Designing a nanobody against an RNA polymerase alpha C-terminal domain protein

The surface that the nanobody comes to cover is made of short helices and their adjoining loops, with a mix of nonpolar, polar and charged side chains. It belongs to an RNA polymerase alpha subunit C-terminal domain-containing protein from Sphingobacteriaceae.

Target sequence: MPYAEIILNTPITGLEFSEEFKRKAMQLGFHSLTGLLEHQPSELLKFPGFGYRMLTEYISFMEKEKLGKYIMP

Starting nanobody (VHH): QVQLQESGGGLVQPGGSLRLSCAASGSISSSNIMGWYRQAPGKQREPVAISVSERNLEYAEPVKGRFTISRDNAQNKVYLQMNSLKPEDTAVYYCWLFDLRTGRFSWGQGTQVTVSS

Here is the predicted structure of the unmutated complex.
Amino acid sequence: MPYAEIILNTPITGLEFSEEFKRKAMQLGFHSLTGLLEHQPSELLKFPGFGYRMLTEYISFMEKEKLGKYIMP
Amino acid sequence: QVQLQESGGGLVQPGGSLRLSCAASGSISSSNIMGWYRQAPGKQREPVAISVSERNLEYAEPVKGRFTISRDNAQNKVYLQMNSLKPEDTAVYYCWLFDLRTGRFSWGQGTQVTVSS
Repeated sequence: MPYAEIILNTPITGLEFSEEFKRKAMQLGFHSLTGLLEHQPSELLKFPGFGYRMLTEYISFMEKEKLGKYIMP
Repeated sequence: QVQLQESGGGLVQPGGSLRLSCAASGSISSSNIMGWYRQAPGKQREPVAISVSERNLEYAEPVKGRFTISRDNAQNKVYLQMNSLKPEDTAVYYCWLFDLRTGRFSWGQGTQVTVSS
């Protein structure tokens, strides 16, 4: 599998996110990056508990893994 | 890659106000997430404010009610209005931009804010 496909299919709890991010993602039903990628960043901010810290951690992780262009405008 | 340059920092007394500006070298649009972070000497950088769109704004808890982020896409600028300044707000303030089209960050070079009597 291509490296990107491996990261996209790895459970969020198995990725290098903070424990707070993992807990909130699970509470919202986000188990993988593909679930997050189904939403625009403006839509993500409407979920309860998905604020500045969650969004900046998410987009920072995606840029670090060279997956930032997968995020919908 | 967009280049960013901050301005508007300076020395101000507690309770005072400053407005920071961040000039972008390229067009700013709805495809850009923008924000501010700050870093005091010997401390880790910390978030200040984020703008996902003109209406989707979020602030760090220590600055809520005192700071306002805004954009002027026509002038390719982002602003941070800082009111009721405290000595704890002393830091270098950096603007940043995440370009959703390329998935890449751009960071400014910073502007110093000093809040002291």

All structures and binding effects described here are calculated, and none is measured. Residues are numbered sequentially along each chain, without an antibody numbering scheme. Each variant is built on and compared with the template, meaning the best design so far. The first template is the starting nanobody, which the calculation cannot place reliably on the target.

1. F105Y adds a hydroxyl to the nanobody's Phe105, a CDR3 residue with no assignable contacts. The predicted effect is negative. The variant also lacks a reliable binding mode, so there are no contacts to explain the result.

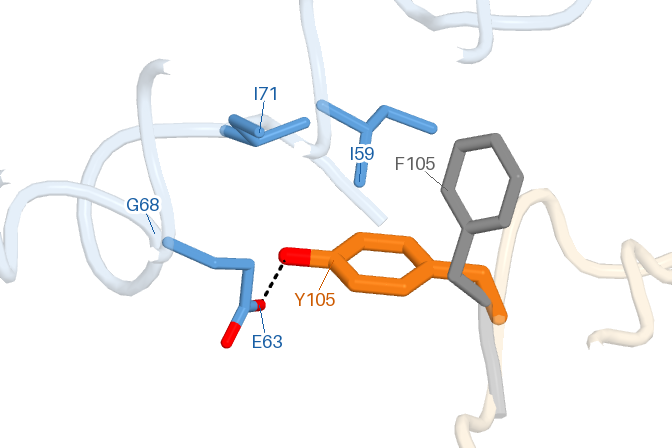
F105Y near target Ile59, Glu63, Gly68 and Ile71, with the old side chain gray, the new one orange and target residues blue. Dashes in these pictures mark polar contacts in a single prediction; the text goes by what most predictions agree on, which may be fewer bonds.

2. I33P replaces Ile33 in CDR1, whose partners are likewise unknown. The calculation disfavors it. Proline restricts the backbone and might distort the loop, but the placement remains too uncertain to tell.

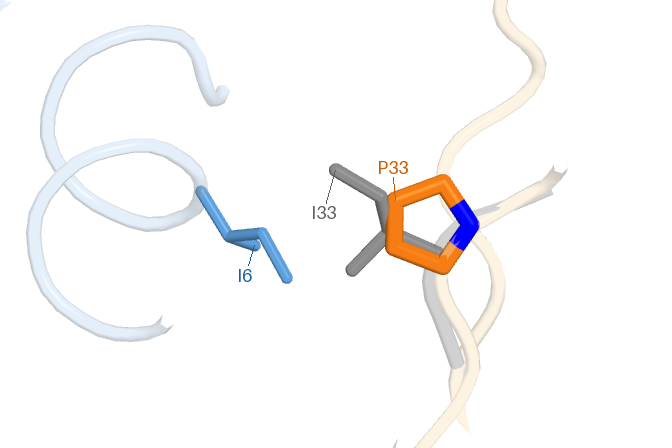
I33P, shown with target Ile6.

3. I33L, E58D and F105W make one conservative change in each CDR, at positions with no established contacts. Together they are predicted to weaken binding. No dependable complex emerges, and their separate effects are unknown.

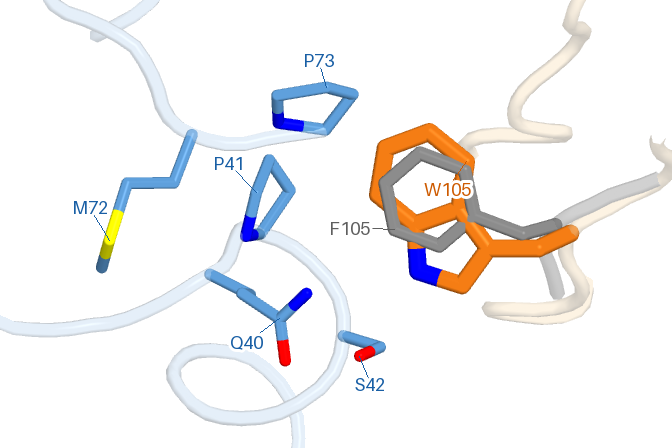
F105W, shown with target Gln40, Pro41, Ser42, Met72 and Pro73.

4. S31N puts an amide in CDR1, and F105I swaps the CDR3 ring for a branched chain; neither old residue has known partners. The pair has a negative predicted effect. The nanobody is still unplaced, and the starting sequence remains the template.

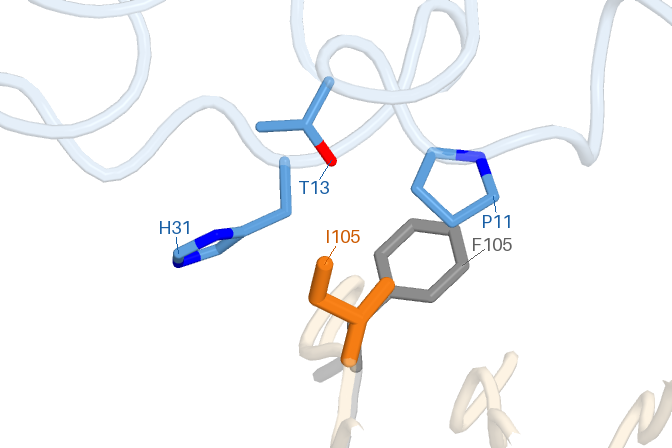
F105I, shown with target Pro11, Thr13 and His31.

5. S53D in CDR2 comes with L100Y and R101A in CDR3, again at positions without defined contacts. This variant is predicted to strengthen binding greatly and becomes the template. A clear binding mode appears, with Tyr100 resting against the target's Pro41, Ile71, Met72 and Pro73. Asp53 only grazes target Ser42, and Ala101 grazes target Lys69. A broad ring suits that nonpolar patch, and removing arginine may ease repulsion from Lys69, but no mutation can be credited alone.

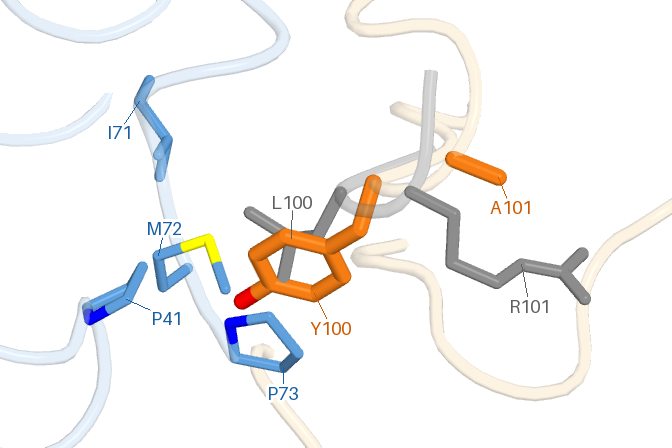
L100Y and R101A, shown with target Pro41, Ile71, Met72 and Pro73.

6. E58D shortens CDR2's Glu58, which now lies against the target's Leu45, Gly51 and Tyr52. The calculation strongly favors it, and it is carried forward. Asp58 stays against Tyr52 and hydrogen-bonds to its backbone. The shorter side chain probably holds the carboxylate at the right distance for this bond. The same mutation appeared in variant 3, but with other changes and in a nanobody with no settled position.

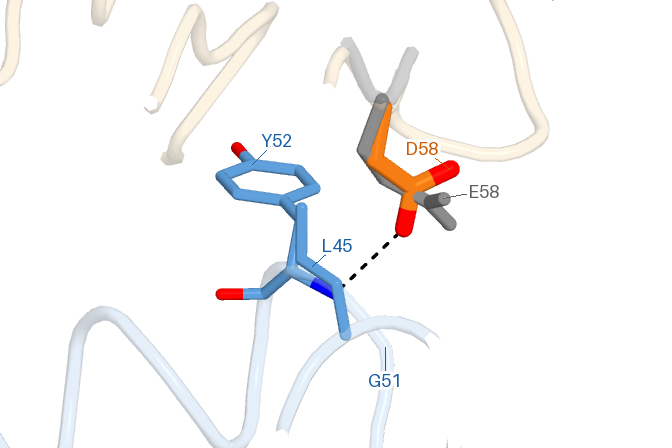
E58D, shown with target Leu45, Gly51 and Tyr52.

7. S31I, N56L and D58E alter Ser31, which touches target Pro73; Asn56, which touches target Ser42; and Asp58, the partner of the Tyr52 backbone. The predicted effect is strongly negative. Ile31 keeps Pro73, Leu56 adds target Leu45, and the backbone of nanobody Ala49 gains a hydrogen bond to Tyr52. Glu58, however, touches only Leu45. Given variant 6, the loss of aspartate's hydrogen bond is a likely cause.

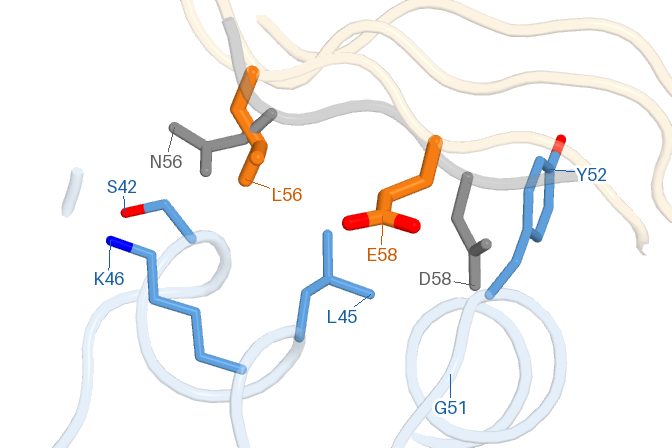
N56L and D58E, shown with target Ser42, Leu45, Lys46, Gly51 and Tyr52.

8. D53N, Y100K and G103R all make the nanobody more positive. Asp53 skims target Ser42, Tyr100 covers the patch around target Pro73, and CDR3's Gly103 lightly contacts target Glu63, Gly68 and Lys69. Binding is predicted to weaken sharply, and the complex is no longer well defined. Lysine is probably a poor substitute for a ring on a nonpolar patch, while arginine may crowd or repel Lys69.

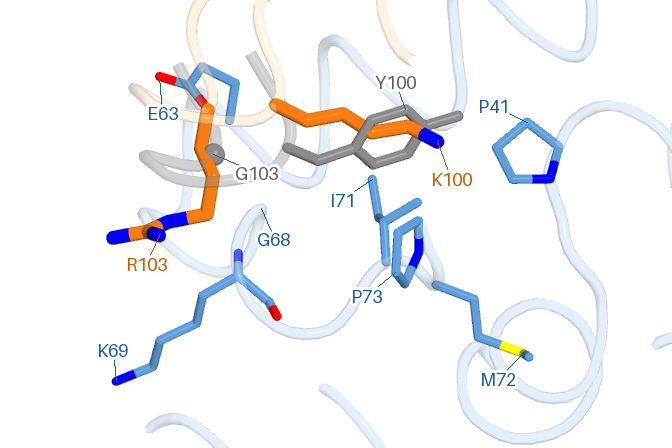
Y100K and G103R, shown with target Pro41, Glu63, Gly68, Lys69, Ile71, Met72 and Pro73.

9. S31T, F98L and F105N change the serine beside target Pro73 and two CDR3 rings. Phe98 lies on the target's Ile59 and Gly68, and Phe105 on its Ile59, Ser60 and Glu63. The combination is heavily disfavored by the calculation and has no reliable placement. Removing both rings may leave Ile59 poorly covered, although the three effects cannot be separated.

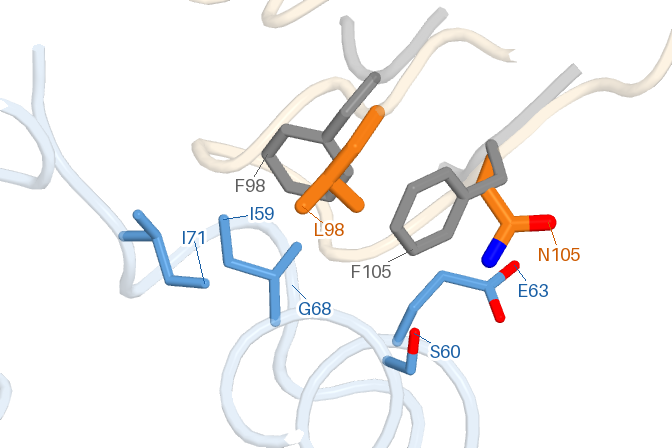
F98L and F105N, shown with target Ile59, Ser60, Glu63, Gly68 and Ile71.

10. D58M puts a flexible, nonpolar chain in place of the aspartate bonded to the target's Tyr52 backbone. A large negative effect is predicted. Met58 touches target Leu45, Gly51 and Tyr52, much as glutamate did in the earlier template. Elsewhere, nanobody Tyr37 gains a hydrogen bond to target Thr56, and Phe98 reaches target Ile71. These additions apparently cannot replace the lost backbone bond.

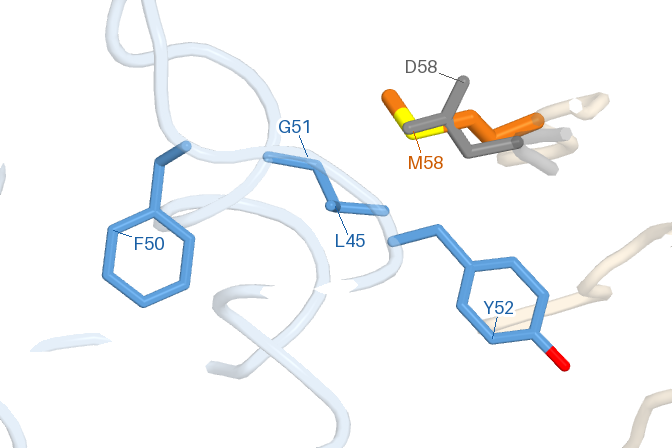
D58M, shown with target Leu45, Phe50, Gly51 and Tyr52.

11. S31G, L57M and D58E affect Ser31 at target Pro73, CDR2's Leu57 at the edge of target Leu45, and Asp58 at target Tyr52. They are predicted to weaken binding considerably. Gly31 and Met57 make no consistent contact, and Glu58 touches Leu45 and Tyr52 without the backbone bond. Nanobody Tyr37 again bonds to target Thr56, but glutamate once more seems too long for position 58.

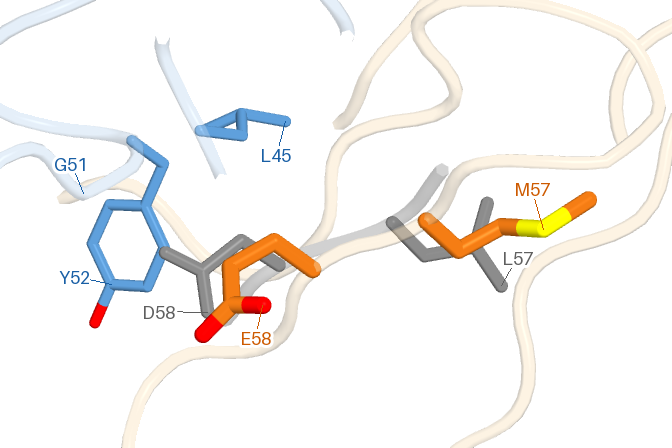
L57M and D58E, shown with target Leu45, Gly51 and Tyr52.

12. N56D charges the asparagine next to target Ser42, while Y100N replaces the ring on target Pro41, Ile71, Met72 and Pro73. The calculation strongly disfavors this variant and finds no convincing binding mode. A small polar amide would cover that patch poorly, though Asp56 may share the responsibility.

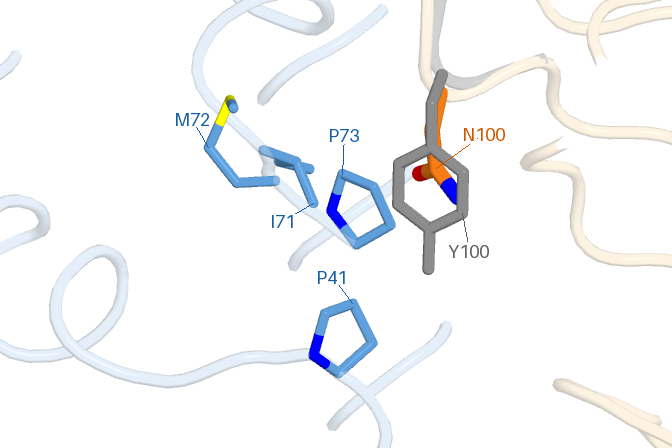
Y100N, shown with target Pro41, Ile71, Met72 and Pro73.

13. F98Y, Y100F and F105Y add hydroxyls to the two rings on target Ile59 and remove one from the ring on target Pro73. The predicted effect is negative and large. Yet Phe100 keeps the same partners, Tyr98 hydrogen-bonds to the target's Gly68 backbone, and Tyr105 bonds to target Ser60. Nanobody Ser31 loses Pro73, while Ile50 gains target Leu55. The contacts do not readily explain the result; one possibility is that the new hydroxyls give up better interactions with water.

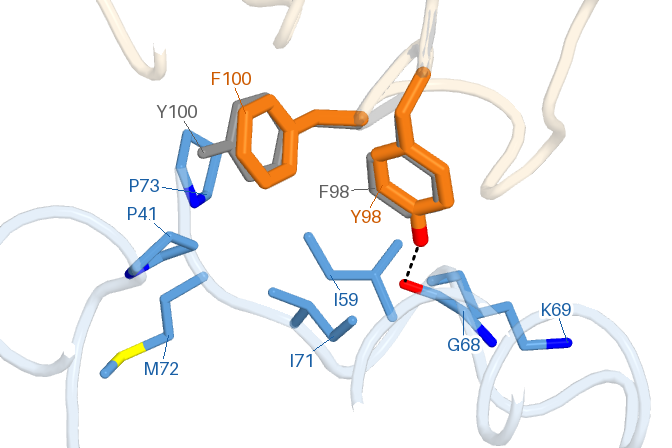
F98Y and Y100F, shown with target Pro41, Ile59, Gly68, Lys69, Ile71, Met72 and Pro73.

14. L57V and F98A shrink Leu57, which brushes target Leu45, and Phe98, which covers target Ile59 and Gly68. Much weaker binding is predicted, and the placement becomes uncertain. Since Leu57 makes so little contact, the gap left by the ring is the likelier cause.

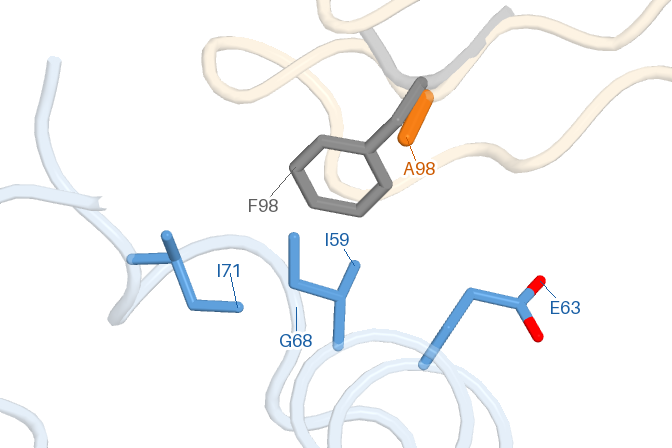
F98A, shown with target Ile59, Glu63, Gly68 and Ile71.

15. D58G, Y59T and G103L replace Asp58, bonded to target Tyr52; its neighbor Tyr59, which grazes the same residue; and Gly103, near target Glu63, Gly68 and Lys69. The set is strongly disfavored by the calculation, with no dependable complex. Glycine cannot supply aspartate's side-chain bond, and leucine may be too bulky at 103.

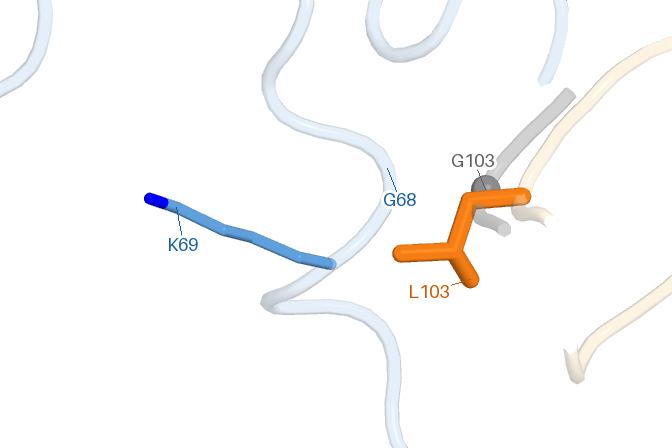
G103L, shown with target Gly68 and Lys69.

16. G103M changes only the glycine lying lightly against target Glu63, Gly68 and Lys69. Its predicted effect is strongly negative, and the defined binding mode disappears. Arginine and leucine here accompanied the same outcome. This suggests that there is little room for a large side chain, or that CDR3 needs a backbone shape that glycine adopts easily.

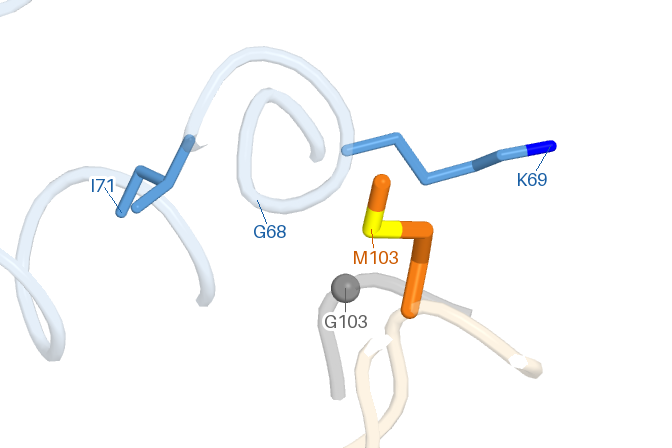
G103M, shown with target Gly68, Lys69 and Ile71.

17. N32Y enlarges CDR1's Asn32, which has no consistent target contact, and F105E replaces the ring on target Ile59, Ser60 and Glu63. The pair is predicted to strengthen binding and becomes the template. Tyr32 also stays clear of the target. Glu105 leaves Ile59, hydrogen-bonds to Ser60 and uses its backbone to bond to Glu63, despite the nearby like charge. Nanobody Tyr37 and Pro47 now touch target Thr56 in place of Trp96, and Ile50 reaches target Leu55. The polar bonds and this repacking may explain the gain, but an indirect effect of Tyr32 remains possible.

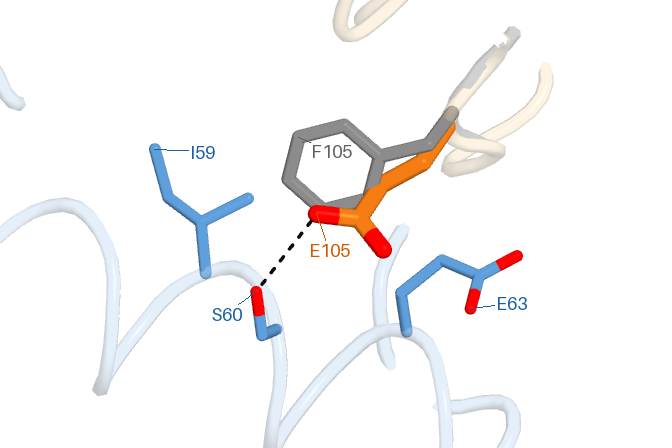
F105E, shown with target Ile59, Ser60 and Glu63.

Variant 17 is the best design overall, with a confidently modelled interface and far stronger predicted binding than the start. It carries N32Y, S53D, E58D, L100Y, R101A and F105E.

Final nanobody: QVQLQESGGGLVQPGGSLRLSCAASGSISSSYIMGWYRQAPGKQREPVAISVDERNLDYAEPVKGRFTISRDNAQNKVYLQMNSLKPEDTAVYYCWLFDYATGRESWGQGTQVTVSS

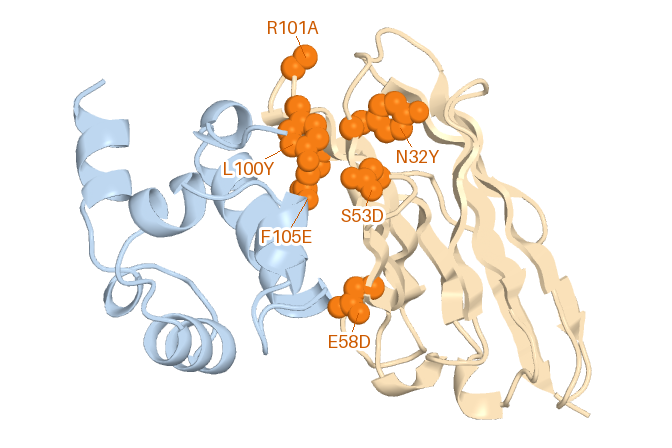
The final complex, with the target pale blue, the nanobody pale orange and the side chains that differ from the start as orange spheres.

For this target, the predictions favor nonpolar coverage combined with a few well-placed polar bonds. In CDR3, Tyr100 covers the target's Pro41, Ile71, Met72 and Pro73, while Phe98 covers its Ile59, Gly68 and Ile71, with Trp96 also on Ile59. Nanobody Pro47, Ile50 and Ala60 gather around target Tyr52, and the short carboxylate of Asp58 bonds to that residue's backbone. Target Ser60 and Glu63 accommodate polar partners: Glu105 bonds to both, and nanobody Arg104 forms a salt bridge with Glu63.

The clearest predicted preferences, each seen in single mutations, are aspartate over glutamate or methionine at 58 and glycine over methionine at 103. Combined variants also argue against other bulky residues at 103, smaller side chains at 98, and lysine or asparagine at 100. Extra contacts alone are a poor guide, since several variants gain them and are still predicted to bind much more weakly.